The starting design was a 116-residue nanobody modelled against an anti-sigma factor antagonist from Bacillaceae.

Target sequence: MNTKLFDVIHEEQSDRHVIYVKGELDLASAEQFRNIAEPLANDKTKTLVIYLKDLTYIDSTGIGIFVSLLKRRQQLQAPVLIENIPPKIQRLFDLTGVSRFFAAERETTKQKGQKANDERV

Starting nanobody: QLQLVESGGGLVQAGGSLRLSCTASGSTYSMGWFRQGPGKEREFVAYIHIGRGRIYYADSVKGRFTISRDNAKNTLYLQMNSLKSEDTAVYYCAALRDMLFGPPVWGKGTRVTVSS

Predicted structure:
């Protein structure tokens, strides 16, 4: 039955919320995505992990939702990971500034990766 | 600044028809119809991707509603047939100016009430 152009699958684990985003995230699907993802972004007790391997299209509506989620995680000081970004989607994230959230996080992780593994407080 | 003006809402008996219009004050990349029923979250109804020529419908309206667009007039239409009481809602037009930049622009909405 499901011939959807867009789907979001949520898997809850003890320490994380995992979201798989599939198909086209645009004006038509944005409310569906927001309704699932926004409550999960508000849960500061778990890491939010978003897999984009199967994301095939995104527009400014979808990009805006990602920015909103990333800003919310920043506000909560709660971890968020965006994984398996397809090259075309990565280019759009670069053009629109979404990647600045990743780049700052990656630089911090690189610097901390050599030191912070010993700082568990 | 892009503005959207909806019209065509009203009171109609179940089984009846209405046609909604939404005129955009400038160019749009894509346009769609959304609705918010009493006590519900706003939901997708129908969407047209002008550049890609793709049309999408929510399952609840397939076969009953038809979206179309007059590009020369920057006007989006929603033909609603076989209306049901659950179609009662405020219907909103939404549009994107650009693929990558800027939030969607929303109209103020037009109320559709379907009576039995």
């Amino acid at each position: 039955m499901n011939t959807k152009l867009f789907d979001v699958i949520h898997e809850e684990q003890s320490d994380r919320h995992v979201i798989y985003v599939k198909g086209e995230l645009d004006l038509a699907s944005a409310e569906q995505f927001r309704n699932i993802a926004e409550p999960l972004a508000n849960d500061k007790t778990k890491t939010l992990v978003i897999y984009l391997k199967d994301l095939t299209y995104i527009d400014s509506t979808g990009i805006g939702i990602f920015v909103s989620l990333l800003k919310r995680r920043q506000q909560l000081q709660a971890p968020v990971l965006i994984e398996n970004i397809p090259p075309k989607i990565q280019r759009l994230f670069d053009l629109t500034g979404v990647s600045r959230f990743f780049a700052a996080e990656r630089e911090t992780t690189k610097q901390k990766g050599q030191k912070a593994n010993d700082e568990r407080v | 600044q892009l503005q959207l003006v909806e019209s065509g809402g009203g009171l109609v008996q179940a089984g009846g028809s209405l046609r909604l219009s939404c005129t955009a004050s400038g160019s749009t990349y894509s346009m769609g119809w959304f609705r918010q029923g009493p006590g519900k979250e706003r939901e997708f109804v129908a969407y047209i991707h002008i550049g890609r020529g793709r049309i999408y419908y929510a399952d609840s309206v397939k076969g009953r509603f038809t979206i179309s667009r007059d590009n020369a007039k920057n006007t989006l239409y929603l033909q609603m047939n076989s209306l049901k009481s659950e179609d009662t809602a405020v219907y909103y037009c939404a549009a994107l100016r650009d693929m990558l930049f800027g939030p969607p622009v929303w109209g103020k909405g037009t109320r559709v009430t379907v009576s039995s």

Residues are numbered sequentially along each chain, not by an antibody scheme. The binder's F34, F44, Y47, A94, L96 and P104 gathered around a hydrophobic patch formed by target L27 and A28. Binder R52 and R54 made salt bridges with target E24, while the binder loop from D98 to G102 reached target Y57, S60, L92 and T96. Every structure and binding outcome here was computed, and none was measured. Each mutant was compared with its parent, the best design up to that point.

## Mutant 1: L96->K and F101->G

Binder L96 rested against target L27 and D59, and F101 against target T96. Changing them to lysine and glycine reduced predicted binding. No reliable pose emerged. Lysine probably brought an unwelcome charge beside L27, and glycine had no side chain to cover T96, but either could have caused the loss.

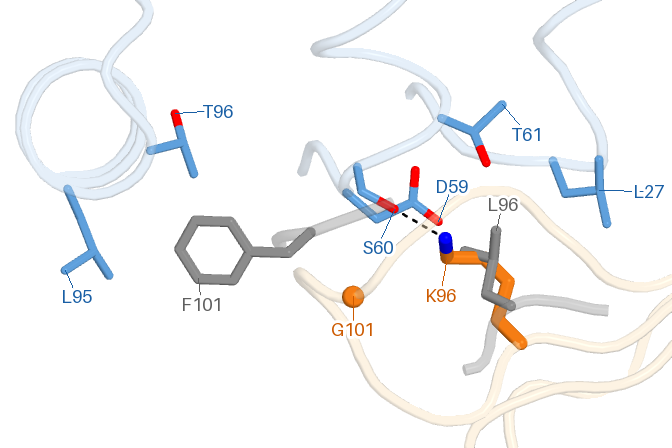
L96->K and F101->G near target L27, D59 and T96, with old side chains in gray, new ones in orange and target residues in blue. The close-ups each come from a single predicted structure, whose polar contacts are dashed; the text follows the consensus of the predictions, so the two can differ.

## Mutant 2: Y29->M and P104->K

In the parent, Y29 hydrogen-bonded to target Y57, and P104 lay against target L27 and T61. The calculation strongly disfavored this pair and could not place the binder with confidence. Methionine lacks the hydroxyl of tyrosine, and a long, charged lysine was likely a poor substitute for a compact nonpolar ring.

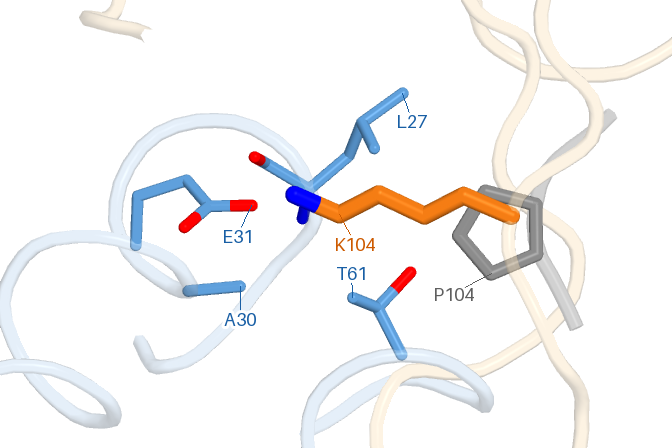
P104->K, overlaid on the parent's pose, with target L27, E31 and T61.

## Mutant 3: Y47->N and Y56->N

Two binder tyrosines became asparagines: Y47, which covered target L27 and A28, and Y56, which touched target L5 and hydrogen-bonded to E24. Predicted binding was greatly reduced, and the pose was uncertain. Asparagine can form hydrogen bonds, but it probably lacked the reach and nonpolar surface of the rings it replaced.

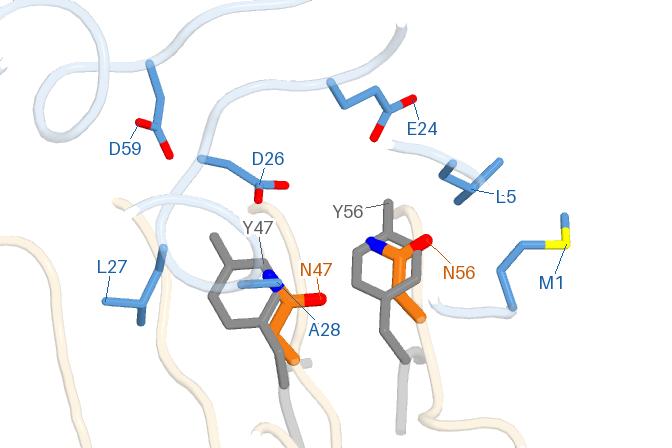
Y47->N and Y56->N with target L5, E24, L27 and A28.

## Mutant 4: Y47->W and R52->L

This mutant enlarged the binder's ring over target L27 and A28 and replaced R52, which paired with target E24 and leaned on Y57. The combination was predicted to be very harmful. It gave no dependable structure. Leucine cannot form a salt bridge, and tryptophan may have been too bulky, though its own effect was not isolated.

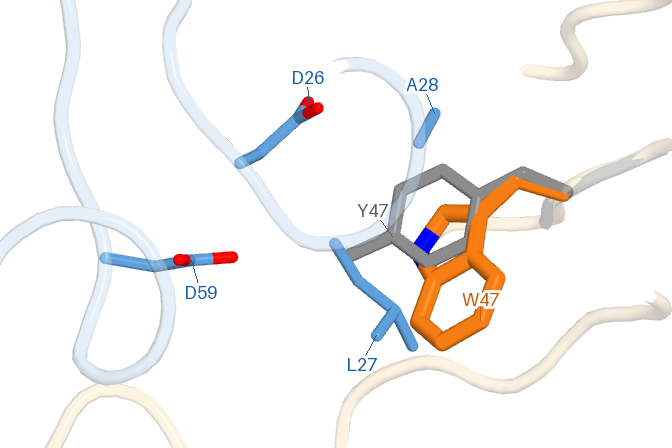
Y47->W, overlaid on the parent's pose, with target D26, L27 and A28.

## Mutant 5: L100->Y and F101->Q

Binder L100 contacted target L92 and T96, and its neighbor F101 shared T96. With tyrosine and glutamine in their places, predicted binding was reduced. Y100 reached target L92, L95 and T96, but Q101 only grazed S60 and T96, and binder R42 lost its salt bridge to target E31. Those losses may have outweighed anything the tyrosine added.

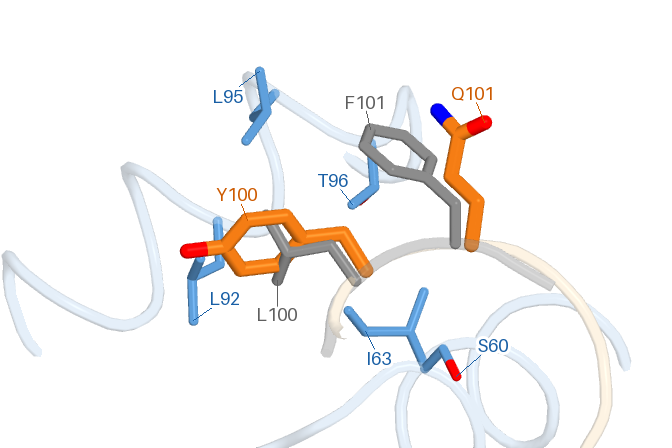
L100->Y and F101->Q with target S60, L92, L95 and T96.

## Mutant 6: Y47->N and P104->K

Both binder positions bordered target L27, with Y47 also touching A28 and P104 touching T61. The mutant was heavily disfavored, and no trustworthy pose was found. Two polar replacements plausibly left the target's leucine without the nonpolar surroundings that had shielded it from water.

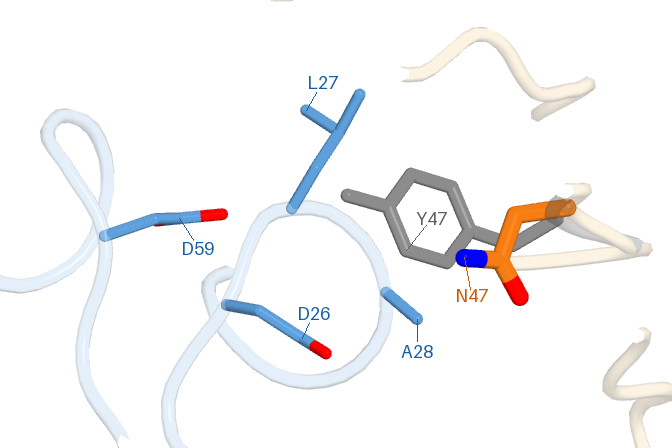
Y47->N, overlaid on the parent's pose, with target L27, A28 and D59.

## Mutant 7: Y56->N and G102->A

Binder Y56 met target L5 and E24, while G102 hydrogen-bonded through its backbone to target S60. Predicted binding fell sharply when both were replaced. The new contacts could not be established. Asparagine may have fallen short of E24, and alanine, which allows fewer backbone shapes than glycine, may have disturbed the loop.

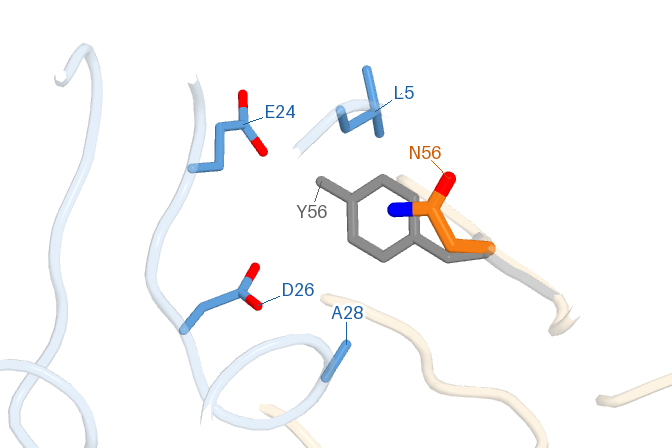
Y56->N, overlaid on the parent's pose, with target L5 and E24.

## Mutant 8: T28->V and H49->D

Binder T28 had no lasting contact with the target, whereas H49 hydrogen-bonded to target Y57. Predicted binding improved, and this mutant replaced the starting design as the parent.

V28 also made no lasting contact, and D49 sat near target D26, normally an unfavorable meeting of negative charges. These contacts did not explain the gain. Binder R52, however, acquired a salt bridge to D26, so the benefit may have been indirect. Neither mutation could be credited alone.

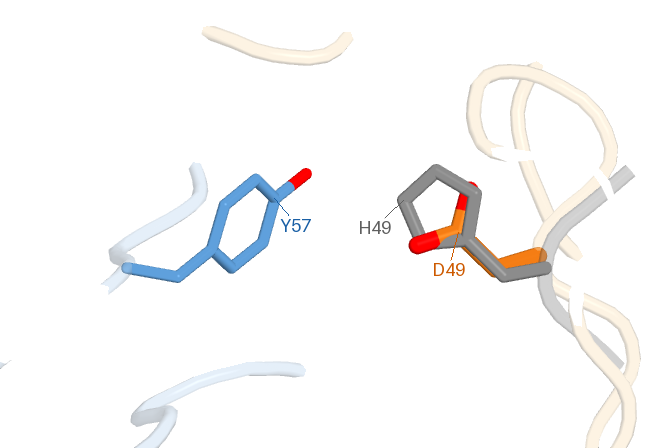
H49->D with target Y57.

## Mutant 9: I55->L and L100->H

In the new parent, I55 brushed target N2, and L100 lay across target L92, L95 and T96. These mutations were predicted to be very harmful. L55 made no persistent contact, and H100 kept L92 and L95 but not T96. The more polar histidine may have suited the leucines poorly, although such modest contact changes hardly accounted for so large a drop.

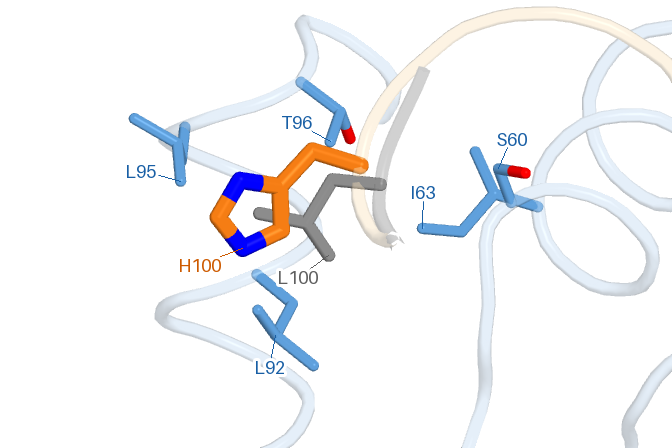
L100->H with target L92, L95 and T96.

## Mutant 10: D49->V and G102->L

Nonpolar residues replaced binder D49, close to target D26, and G102, whose backbone bonded to target S60. The calculation disfavored the result. The binder adopted a different pose, with V49 against target D94 and the L102 backbone bonded to target R100. Because the pose had changed, the mutant said little about the value of removing the like-charge pair.

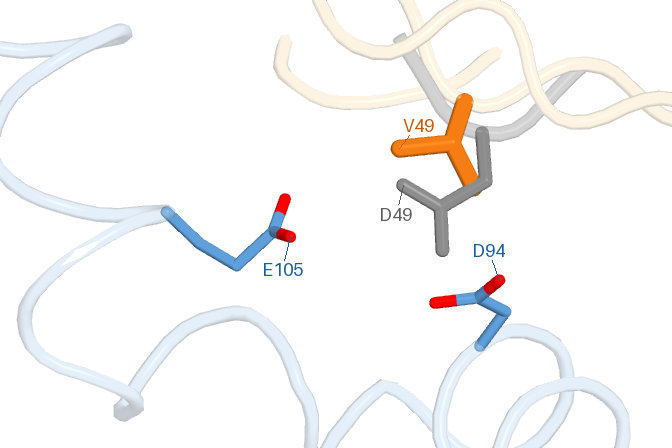
D49->V with target D94 and E105, the parent overlaid on the mutant's pose.

## Mutant 11: A94->G and M99->R

Binder A94 now only skimmed target L27. M99 rested on target Y57 and shared a backbone-to-backbone hydrogen bond with S60. The two mutations were predicted to be helpful, and both were carried forward into the next parent.

R99 kept the methionine's contacts, added packing against target D59 and hydrogen-bonded to the backbone of I58. G94 still skimmed L27, and binder W106 settled against that leucine. Arginine plausibly suited the site because its long stem can pack while its positive tip donates hydrogen bonds near an acidic residue. Glycine may also have contributed by making room around L27.

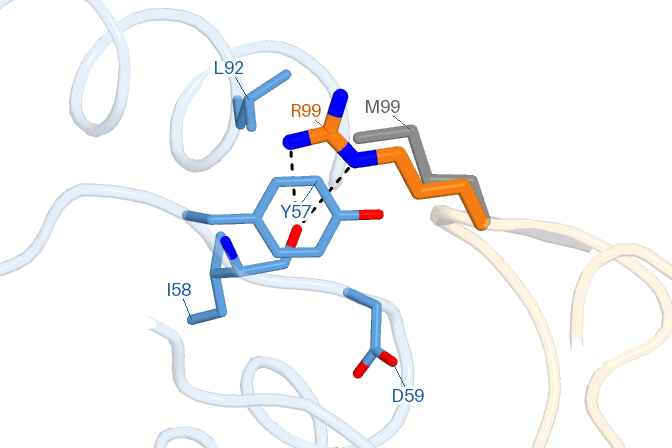
M99->R with target Y57, I58 and D59.

## Mutant 12: I55->W and F101->Y

Binder I55 had only a glancing contact with target N2, and F101 sat on target T96. Predicted binding was essentially unchanged by the substitutions, so the parent was kept. W55 packed against N2 and hydrogen-bonded to it, yet the added contacts brought no net gain. Y101 stayed on T96, suggesting that another aromatic ring could do the same job.

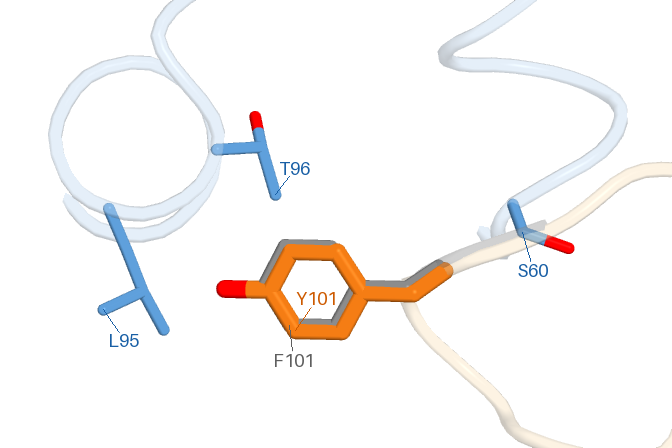
F101->Y with target S60, L95 and T96.

## Mutant 13: Y47->R and D98->S

The parent's Y47 covered target L27 and A28, while D98 lightly touched target S60. This pair was strongly disfavored, leaving no convincing pose. Since D98 made so little contact, a charge at the hydrophobic patch seemed the likelier cause, although the aspartate could have helped shape its loop.

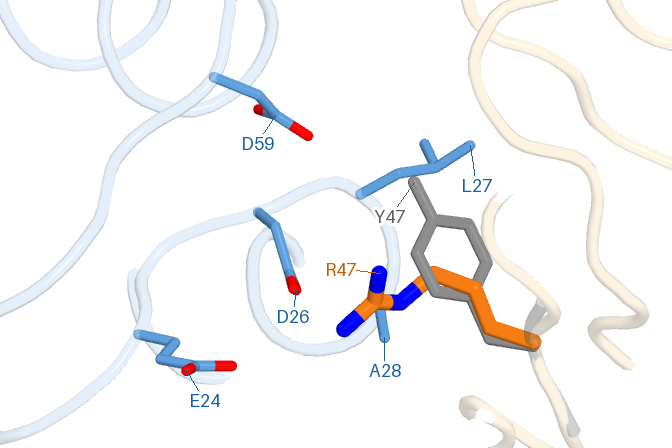
Y47->R, overlaid on the parent's pose, with target D26, L27 and A28.

## Mutant 14: A95->S and G102->A

These mutations added a hydroxyl to binder A95, at the fringe of target L27, and a methyl to G102, the backbone partner of target S60. Predicted binding was greatly reduced, with no reliable placement of the binder. Both mutants containing A102 had now fared badly, which hinted at a sensitive loop conformation, but each carried a second mutation.

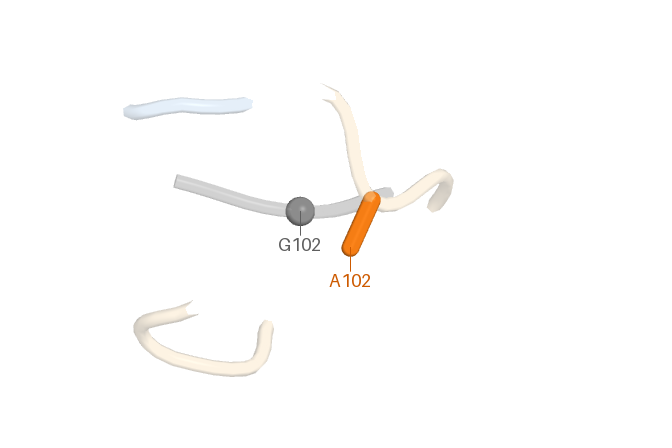
G102->A, overlaid on the parent's pose, with no target residue near enough to draw.

## Mutant 15: Y47->L and R99->N

Binder Y47 lay over target L27 and A28, and R99 engaged the target stretch from Y57 to S60. Shortening both was predicted to do substantial harm. The pose was unresolved. Asparagine probably could not span the arginine's contacts, and leucine, though hydrophobic, may not have matched the tyrosine's flat face.

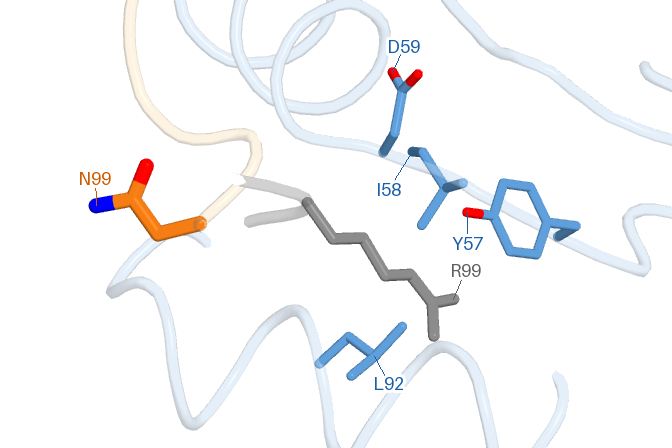
R99->N, overlaid on the parent's pose, with target Y57, I58 and D59.

## Mutant 16: R52->P and R99->F

Both binder arginines touched target Y57. R52 also bridged to E24 and D26, and R99 bonded to the backbones of I58 and S60. The calculation heavily disfavored their replacement and offered no credible pose. Removing two positive charges from this acidic region was a likely cause, and proline may also have distorted the binder's backbone.

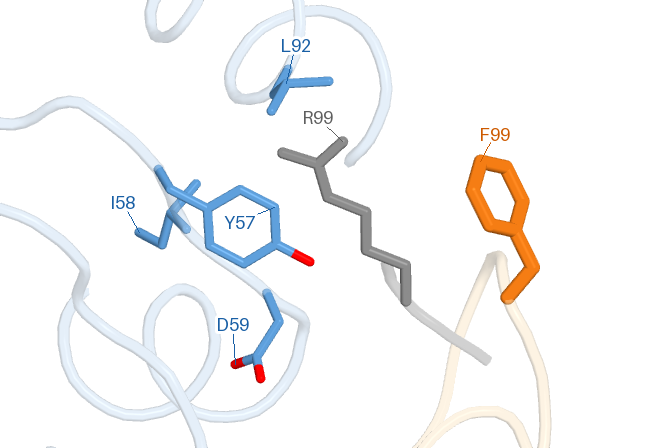
R99->F, overlaid on the parent's pose, with target Y57, I58 and D59.

## Mutant 17: L100->T and G102->N

In this parent, L100 packed against target L92, and G102 retained its bond to target S60. The mutant's predicted binding was reduced. T100 made only faint contacts with target S60, I63, L92, L95 and T96, while N102 preserved the backbone bond. Glycine was therefore not required for that bond, and looser packing by the smaller threonine was a plausible source of the loss.

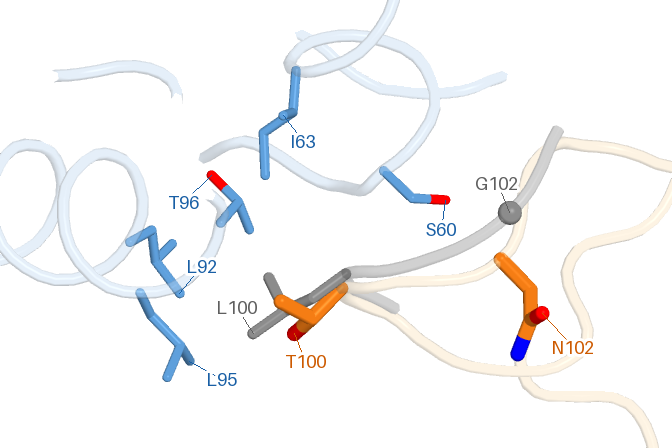
L100->T and G102->N with target S60, I63, L92, L95 and T96.

## Mutant 18: R52->V and I55->V

Valine replaced both binder R52, the partner of target E24, D26 and Y57, and I55, which grazed target N2. Predicted binding dropped steeply, and the binder could not be positioned reliably. The change at 55 was conservative, so the loss of the arginine's salt bridges probably mattered more.

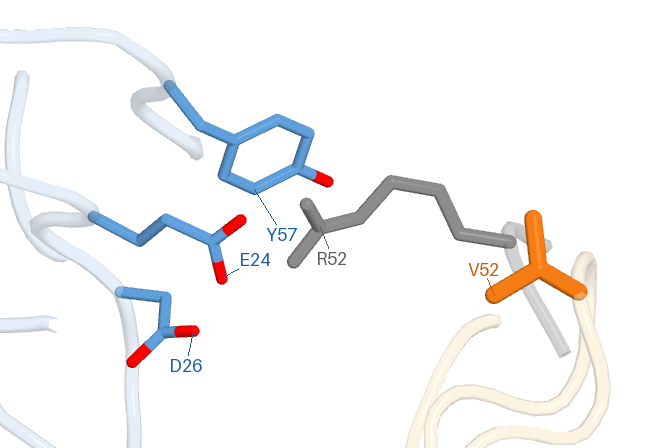
R52->V, overlaid on the parent's pose, with target E24, D26 and Y57.

## The final design and the target's preferences

The best design was mutant 11, carrying T28->V, H49->D, A94->G and M99->R. Its predicted binding was much improved over the start, and its interface was modelled with moderate confidence.

Final nanobody: QLQLVESGGGLVQAGGSLRLSCTASGSVYSMGWFRQGPGKEREFVAYIDIGRGRIYYADSVKGRFTISRDNAKNTLYLQMNSLKSEDTAVYYCGALRDRLFGPPVWGKGTRVTVSS

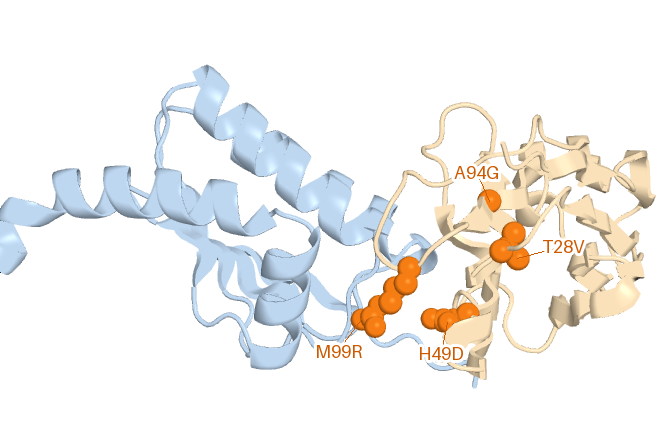
The whole final complex, with the target in pale blue, the binder in pale orange and side chains that differ from the start as orange spheres.

The predictions favored a nonpolar, largely aromatic enclosure for target L27 and A28, supplied by binder F34, F44, Y47, L96, P104 and W106. Beside it they favored long, positive side chains: R52 for target E24 and D26, and R99 along target Y57 to S60. Binder R54 and Y56 also engaged E24, and Y29 bonded to target Y57. At target L92 and T96, the preferred binder residues were leucine at 100 and an aromatic ring at 101, followed by glycine at 102 with its backbone bonded to target S60.

Because mutations came in pairs, lessons about single positions remained inferences. With that caution, the predictions argued against putting polar or charged residues around target L27, replacing binder Y47, removing the arginines at 52 and 99, making 100 more polar, or adding a side chain at 102.